Editing an antibody Fv against a monooxygenase

The target was an antibiotic biosynthesis monooxygenase from Chloroflexota, possibly a single domain of it: MEVPIVITEVAIFTALPGKDDQLGHAILQGLDIVRQHSECITAHATRCIEQPGRYMVNIVWTSLEAHTVDFRGGPLFPQWRGYIDGLIEGSAEIFHYQPF

The starting Fv, numbered sequentially along its heavy (H:) and light (L:) chains, was: VH: DVQLQESGPSLVKPSQTLSLTCSVTGDSIEDDHYSWIRKFPGNRLEYMGYVAIFGRTDYNPSLKSRISITRDTSKNQYYLDLNSVTTEDTATYYCANVFRGYWGQGTLVTVSA VL: DIVLTQSPATLSVTPGNSVSLSCRASQSVGKNLHWYQQKSHESPRLLIKFADILLSGIPSRFSGSGSGTDFTLSINSVETEDFGMYFCQQGKSYPYTFGGGTKLEIK

Predicted starting complex, target first:
Amino acid sequence: MEVPIVITEVAIFTALPGKDDQLGHAILQGLDIVRQHSECITAHATRCIEQPGRYMVNIVWTSLEAHTVDFRGGPLFPQWRGYIDGLIEGSAEIFHYQPF
Amino acid sequence: DVQLQESGPSLVKPSQTLSLTCSVTGDSIEDDHYSWIRKFPGNRLEYMGYVAIFGRTDYNPSLKSRISITRDTSKNQYYLDLNSVTTEDTATYYCANVFRGYWGQGTLVTVSA
Amino acid sequence: DIVLTQSPATLSVTPGNSVSLSCRASQSVGKNLHWYQQKSHESPRLLIKFADILLSGIPSRFSGSGSGTDFTLSINSVETEDFGMYFCQQGKSYPYTFGGGTKLEIK
């Protein structure tokens, strides 16, 4: 049985002024939406100690395309975006990482 | 600021195709979901479907194969085609990004002989 | 499809009083329930997303509560600009569906 190579999405969000706690709550609620996706293996978030209002979201996907095509083009993406819309400064900083 | 505006004919004859355009400003349609919703006389709202990244679509099963939602990212527009209309398709049609709360002003389309 | 039943169909209120509008889902939608206001000749305006999250720019007299199948939109001290139609909408199960609406009118 071959074990597929999983991909880790790391997304950094920075809250708009005055939205630090609200963004944190929204991220946690939105991750329940993300976890409904069959190709999402794990999802969690942490808060930056040095910069209040800066959050790191880690999502493990079965493949890059599971995130960038299937999730992004499927019905869960707008719900996830609906939680965080209006709370972040600019756009999220997103990169994908593979085992090496 | 995201703004959506519907355009198209206000009168369509039965059996014809209803074709509408949504023009979007303040956001690129390339990377998000954009929807069509209609409101019938008597205040009943129906979600019709969406178009998303890479042109992916999903439609309300009640519209079966009559509906097509397409987009042109170079014009930042997306479109509704509803085939074989009847008087029961008379409604106000809205383009929207539902979960972000962006709606167009709506356009009344009457289907009448 | 998930059916959303709103009650009452019409609610008459004197400005300054408080009201609650009900939305009941035929099966659980979790927190995936949203509230809209629609005034005559206007597009729907999203007030509350995900049961209890107030949209930016919506007055704090509006609030939402509920989870699962029973949801409430509350308006504390109704103002004359609040009169119009209110709809709930679920986003849990495709196709998304809307309630039949509650008309809020001056008493």

Every structure and reported effect came from a computed model of the interface rather than from measurement.

The first design combined H:p.Asp32Trp and H:p.Arg56Ile, and predicted binding was far weaker than at the start. H:Asp32 in CDR-H1 had formed a salt bridge with target Arg81. H:Arg56 in CDR-H2 had formed one with target Asp70, hydrogen-bonded to the Val69 backbone and rested on Gly73. Hydrophobic replacements could not pair with those charges, a plausible cause, but the variant could not be placed reliably and neither edit was tested alone.

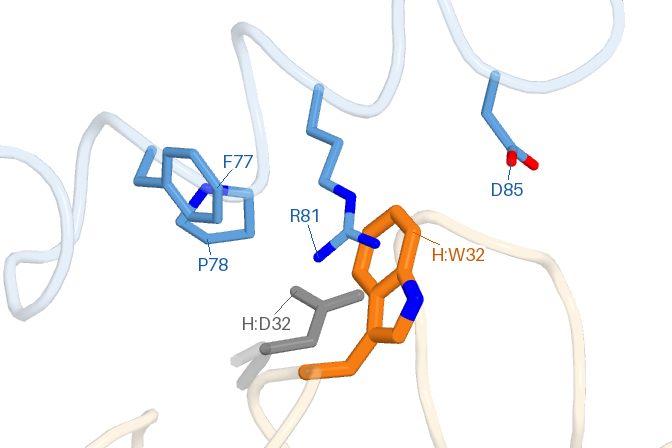
H:p.Asp32Trp near target Phe77, Pro78, Arg81 and Asp85, with the old side chain gray, the new one orange and the target blue. Only one of the repeated predictions is pictured each time, with dashes for its possible hydrogen bonds; only those that persist from model to model count as bonds in the text.

Relative to the starting design, H:p.Ile53Val did not appreciably alter the predicted association. The shorter CDR-H2 side chain still lay against target Arg72 and also met Phe77, while H:Asp31 gained a salt bridge to Arg72. Either branched hydrocarbon apparently suited this spot, and the start remained the best design so far.

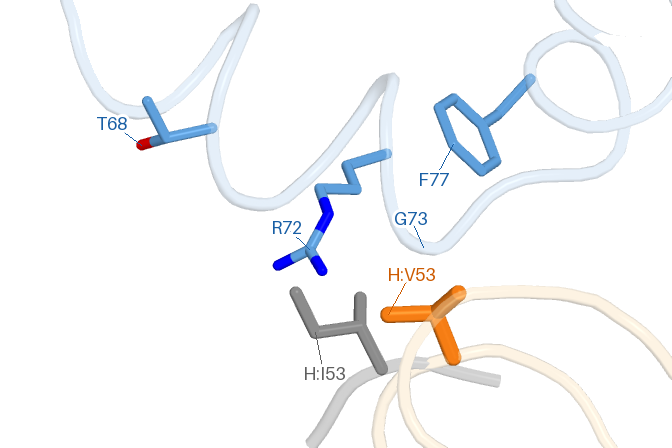
H:p.Ile53Val near target Thr68, Arg72, Gly73 and Phe77.

When H:p.Ile53Asn and H:p.Arg100Leu were applied, the modelled attachment weakened greatly. H:Asn53 still touched target Arg72, though with a polar group. In CDR-H3, H:Leu100 kept arginine's packing against target Arg81 and Asp85 but lost the salt bridge to Asp85. Removing a like charge beside Arg81, and gaining a bridge from H:Asp27 to it, evidently did not compensate. Either edit could have been responsible.

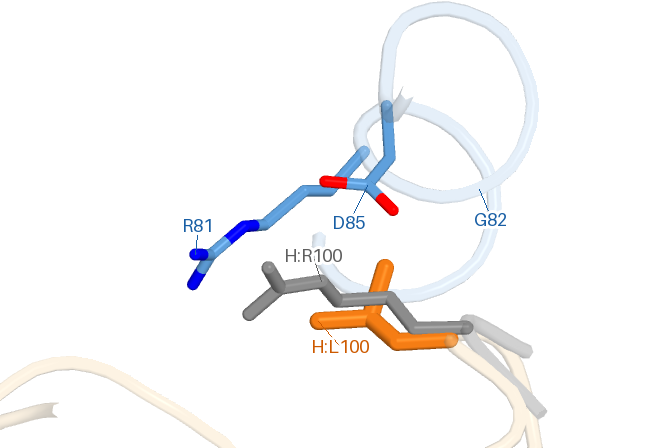
H:p.Arg100Leu near target Arg81, Gly82 and Asp85.

The variant with H:p.Asp32Val and H:p.His33Gly had a far looser predicted grip than the start, and no dependable pose. H:His33 had lain against target Gly73, Phe77 and Pro78 and hydrogen-bonded to the Gly74 backbone. Glycine offered no side chain for this, and valine no charge for target Arg81, but the two costs could not be separated.

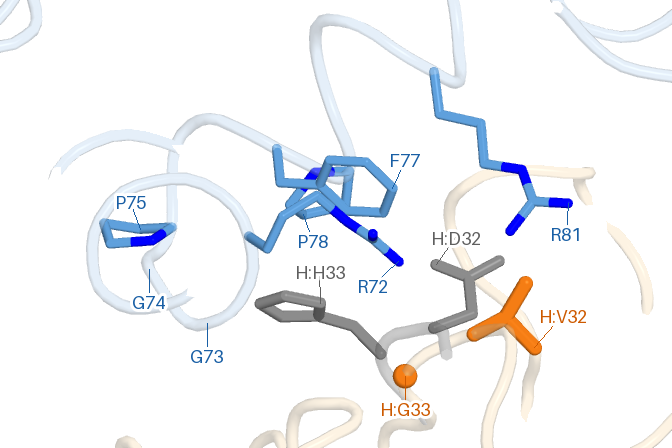
H:p.Asp32Val and H:p.His33Gly, laid onto the earlier design's pose, near target Arg72, Gly73, Gly74, Phe77, Pro78 and Arg81.

With the starting binder given L:p.Phe50Leu, the complex was expected to be less stable. The CDR-L2 phenylalanine had covered Gln79, Gly82 and Tyr83 on a target helix, whereas leucine reached only Gly82 and Tyr83. The salt bridge from H:Arg100 to target Asp85 also disappeared, despite new hydrogen bonds elsewhere. A broad, flat ring probably fitted better over the surface left open by the glycine.

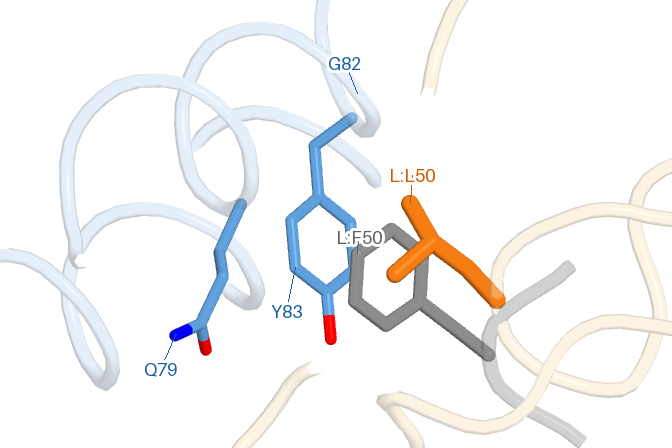
L:p.Phe50Leu near target Gln79, Gly82 and Tyr83.

With H:p.Arg56Lys and L:p.Asn32Thr introduced, predicted affinity held about steady. H:Lys56 rested on target Val69 and Gly73 without arginine's salt bridge or hydrogen bond. In CDR-L1, L:Thr32 replaced a hydrogen bond to target Gln79 with simple packing. Those polar links seemed dispensable, although new bonds from H:Tyr50 and L:Tyr96 to the target backbone may have offset their loss.

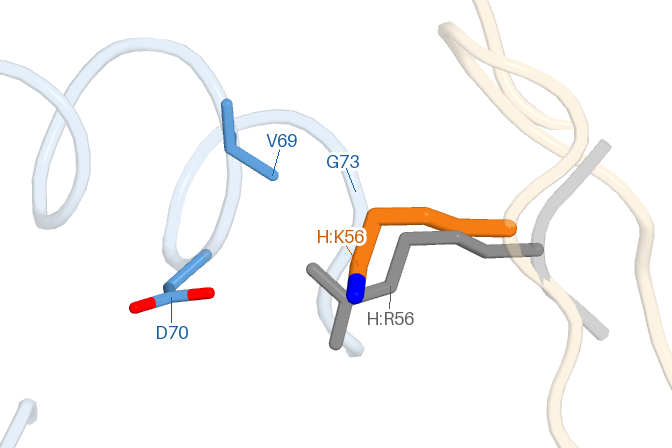
H:p.Arg56Lys near target Val69, Asp70 and Gly73.

For H:p.His33Ala with L:p.Lys92Tyr, predicted binding was essentially unchanged from the start. H:Ala33 retained only the contact with target Pro78. L:Lys92 in CDR-L3 had merely grazed target Gln36, and tyrosine found no lasting partner. The histidine thus seemed less important than its contacts suggested, which cast suspicion on H:Asp32 or the flexibility of glycine in the earlier paired edit.

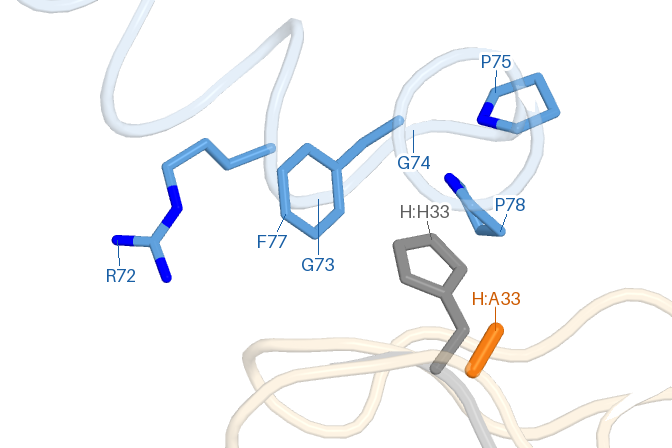
H:p.His33Ala near target Gly73, Gly74, Phe77 and Pro78.

Relative to the start, H:p.His33Tyr with H:p.Arg100His greatly weakened the predicted association and left the binding position uncertain. Tyrosine may have crowded the target loop at Gly74, while the shorter, mostly neutral histidine was a poor substitute for arginine opposite target Asp85. Neither explanation was isolated.

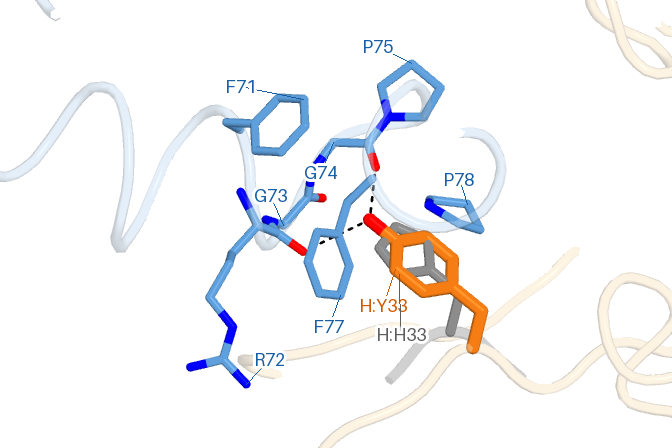
H:p.His33Tyr near target Gly73, Gly74, Pro75, Phe77 and Pro78.

When H:p.Asp32Pro was applied alone, the modelled attachment weakened sharply, again without a trustworthy pose. Proline removed the charge facing target Arg81 and could also have distorted CDR-H1. All the replacements tried here had discarded the carboxylate and fared badly, suggesting that the salt bridge mattered, though only this edit stood alone.

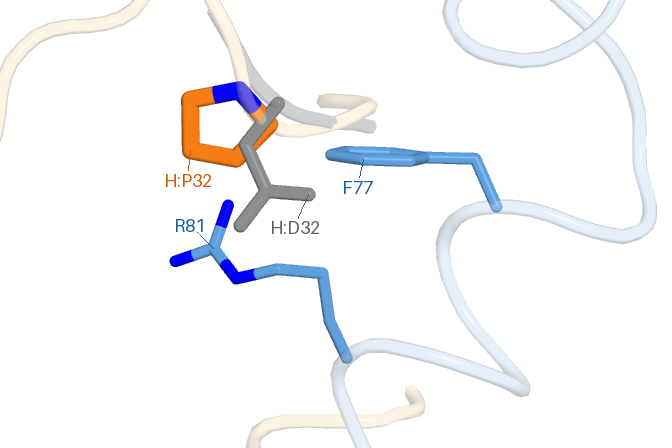
H:p.Asp32Pro near target Phe77 and Arg81.

The variant with H:p.Tyr50Ser and L:p.Lys92Tyr had a predicted grip about as tight as the start's. H:Tyr50 in CDR-H2 had only brushed target Gly73, Gly74 and Pro75, and neither new residue made a steady contact. There was probably little to lose at either position in this background.

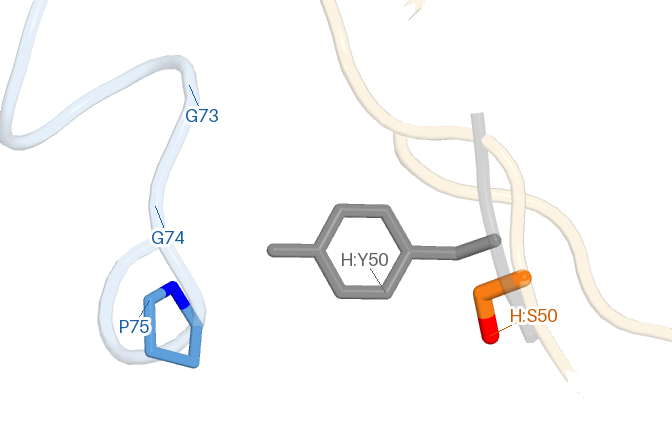
H:p.Tyr50Ser near target Gly73, Gly74 and Pro75.

With the binder given H:p.Ile53Val and H:p.Arg56Lys, the complex was expected to be about as stable as the starting one. Valine stayed against target Arg72, and lysine kept only the packing on Gly73. The salt bridge to target Asp70 again appeared unnecessary, at least with a long, positive side chain in place.

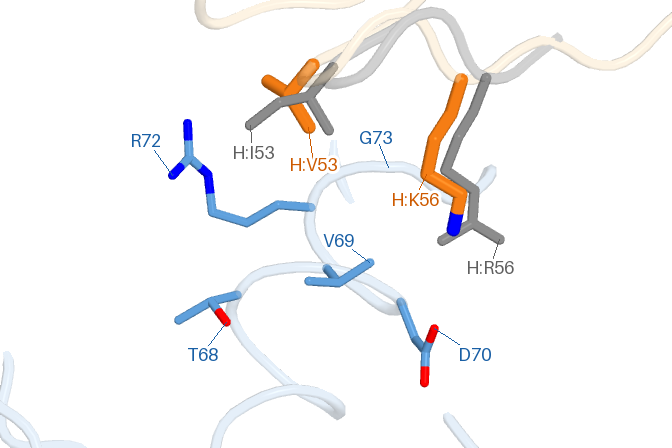
H:p.Ile53Val and H:p.Arg56Lys near target Thr68, Val69, Asp70, Arg72 and Gly73.

With L:p.Asn32Thr introduced alone, predicted affinity barely moved. Packing against target Gln79 again replaced the hydrogen bond, so this position did not seem to need an amide. The starting Fv was still the best design so far.

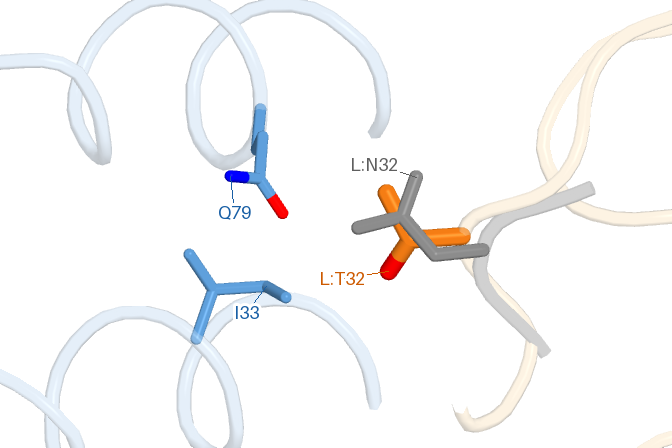
L:p.Asn32Thr near target Ile33 and Gln79.

For L:p.Asn32Ile, predicted binding improved over the start. Isoleucine gave up the same hydrogen bond but packed against both Gln79 and Ile33 of the target. H:Tyr50 also settled against the target loop at Gly74 and Pro75, while H:Arg100 lost its bridge to Asp85. Since threonine had been neutral, the larger nonpolar surface was a likely source of the gain. This became the best design so far.

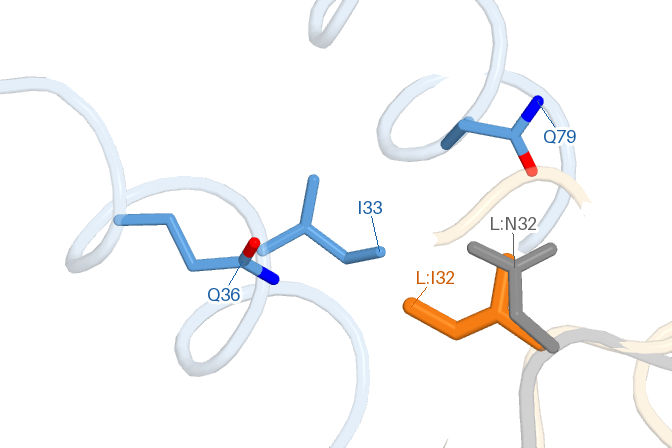
L:p.Asn32Ile near target Ile33, Gln36 and Gln79.

Relative to that design, H:p.Tyr50Gln with L:p.Tyr96Asn greatly weakened the predicted association. H:Tyr50 had hydrogen-bonded to the target Gly73 backbone and packed against Gly74 and Pro75, while L:Tyr96 in CDR-L3 had bonded to the Pro75 backbone. Neither amide held a contact, probably for lack of reach and ring surface. The earlier tolerance of serine at H:50 suggested that either L:Tyr96 mattered more or H:Tyr50 had gained importance. Both tyrosines were retained.

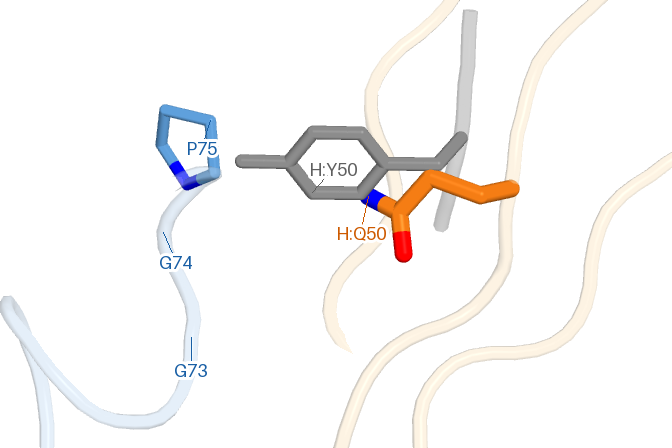
H:p.Tyr50Gln near target Gly73, Gly74 and Pro75.

When H:p.Ile53Val and H:p.Phe99His were applied to the best design so far, the modelled attachment strengthened. Valine stayed on target Arg72. In CDR-H3, phenylalanine had touched target Pro78 and Gln79, whereas histidine touched Pro78 and Arg81. H:Arg100 regained its bridge to target Asp85, and framework residue L:Lys49 bonded to that residue's backbone. A smaller, more polar ring may have suited this charged patch. Valine's earlier neutrality hinted at histidine as the cause without proving it, and both edits were carried forward.

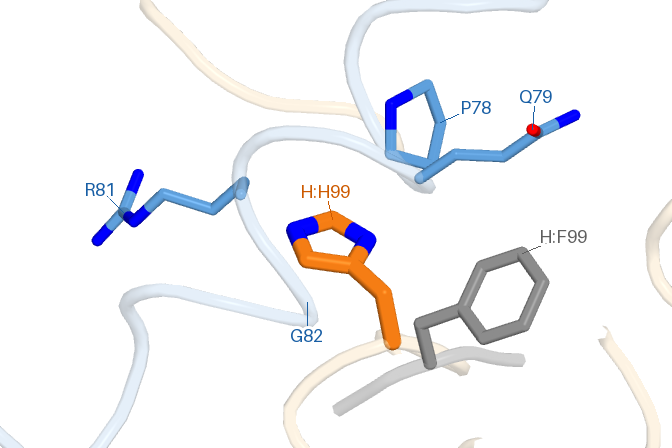
H:p.Phe99His near target Pro78, Gln79, Arg81 and Gly82.

The variant adding H:p.Asp31Asn and L:p.Tyr94Leu had a tighter predicted grip than the best design so far. The backbone of H:Asp31 had hydrogen-bonded to target Arg72, whereas asparagine only skimmed Phe77. L:Leu94 in CDR-L3 lightly touched target Pro75, where tyrosine had made no steady contact. These contacts did not explain the gain. Both edits were kept.

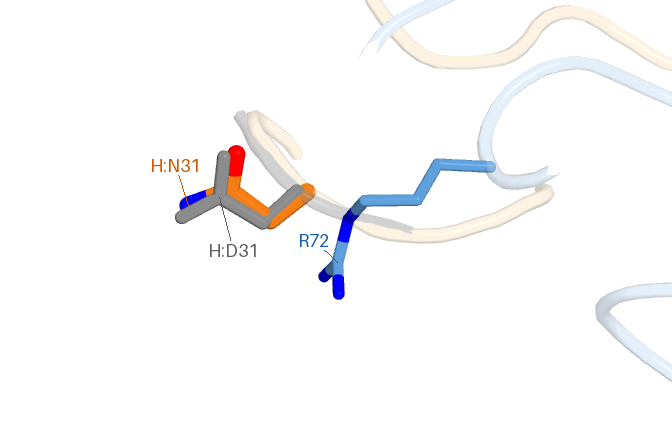
H:p.Asp31Asn near target Arg72.

With this design given L:p.Phe50Leu, the complex was expected to be less stable. Leucine again kept target Gly82 and Tyr83 but lost Gln79, and a new hydrogen bond from L:Lys92 to target Gln36 did not make up for it. The same result in two backgrounds supported a need for the ring's breadth, and phenylalanine stayed.

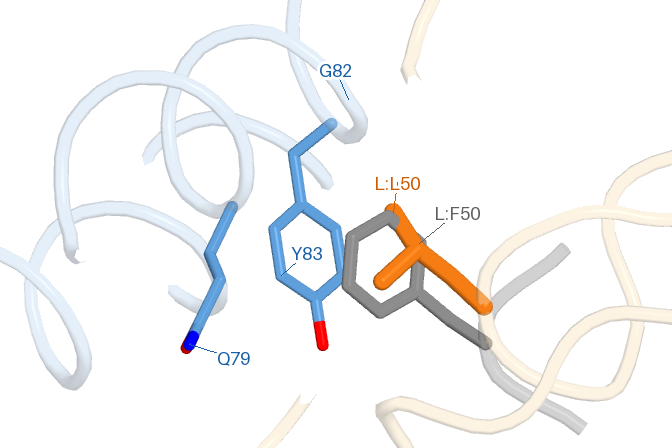
L:p.Phe50Leu near target Gln79, Gly82 and Tyr83.

The best design overall carried H:p.Asp31Asn, H:p.Ile53Val, H:p.Phe99His, L:p.Asn32Ile and L:p.Tyr94Leu. It was predicted to bind far better than the start, with a confidently modelled interface, and had this sequence: VH: DVQLQESGPSLVKPSQTLSLTCSVTGDSIENDHYSWIRKFPGNRLEYMGYVAVFGRTDYNPSLKSRISITRDTSKNQYYLDLNSVTTEDTATYYCANVHRGYWGQGTLVTVSA VL: DIVLTQSPATLSVTPGNSVSLSCRASQSVGKILHWYQQKSHESPRLLIKFADILLSGIPSRFSGSGSGTDFTLSINSVETEDFGMYFCQQGKSLPYTFGGGTKLEIK

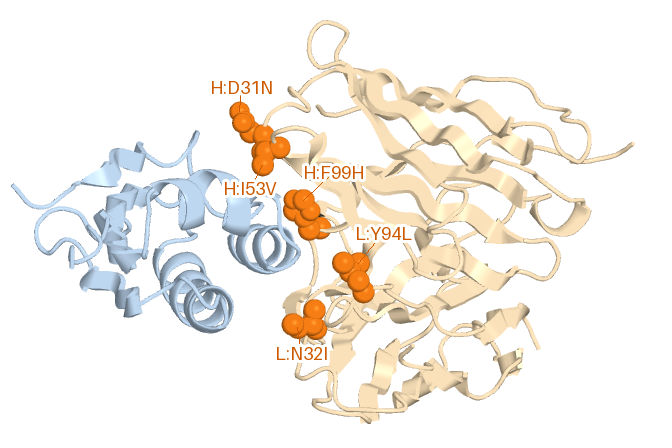
The whole final complex, with the target pale blue, the binder pale orange and side chains that differ from the start as orange spheres.

Along the target helix from Pro78 to Tyr83, the predictions favored an aromatic ring at L:50 and a sizeable branched hydrocarbon at L:32 beside Gln79, although the latter's contact with Ile33 did not persist in the final model. The unedited L:Lys49, L:Ile53 and L:Gly91 also held this helix. Around target Arg81 and Asp85, the favored designs kept H:Asp32 and H:Arg100, even though their salt bridges were not present in every model, and the best had histidine at H:99.

From target Val69 to Pro75, the predictions favored valine or isoleucine at H:53, arginine or lysine at H:56, and tyrosines at H:50 and L:96 to reach the loop's backbone. H:Phe54 covered target Val69 but was never varied, and H:33 tolerated alanine as well as histidine. The clearest edits to avoid were proline at H:32 and leucine at L:50. On the weaker evidence of paired edits, the predictions also disfavored other hydrophobic residues at H:32, glycine or tyrosine at H:33, asparagine at H:53, isoleucine at H:56, loss of arginine at H:100, and replacing both loop-facing tyrosines with amides.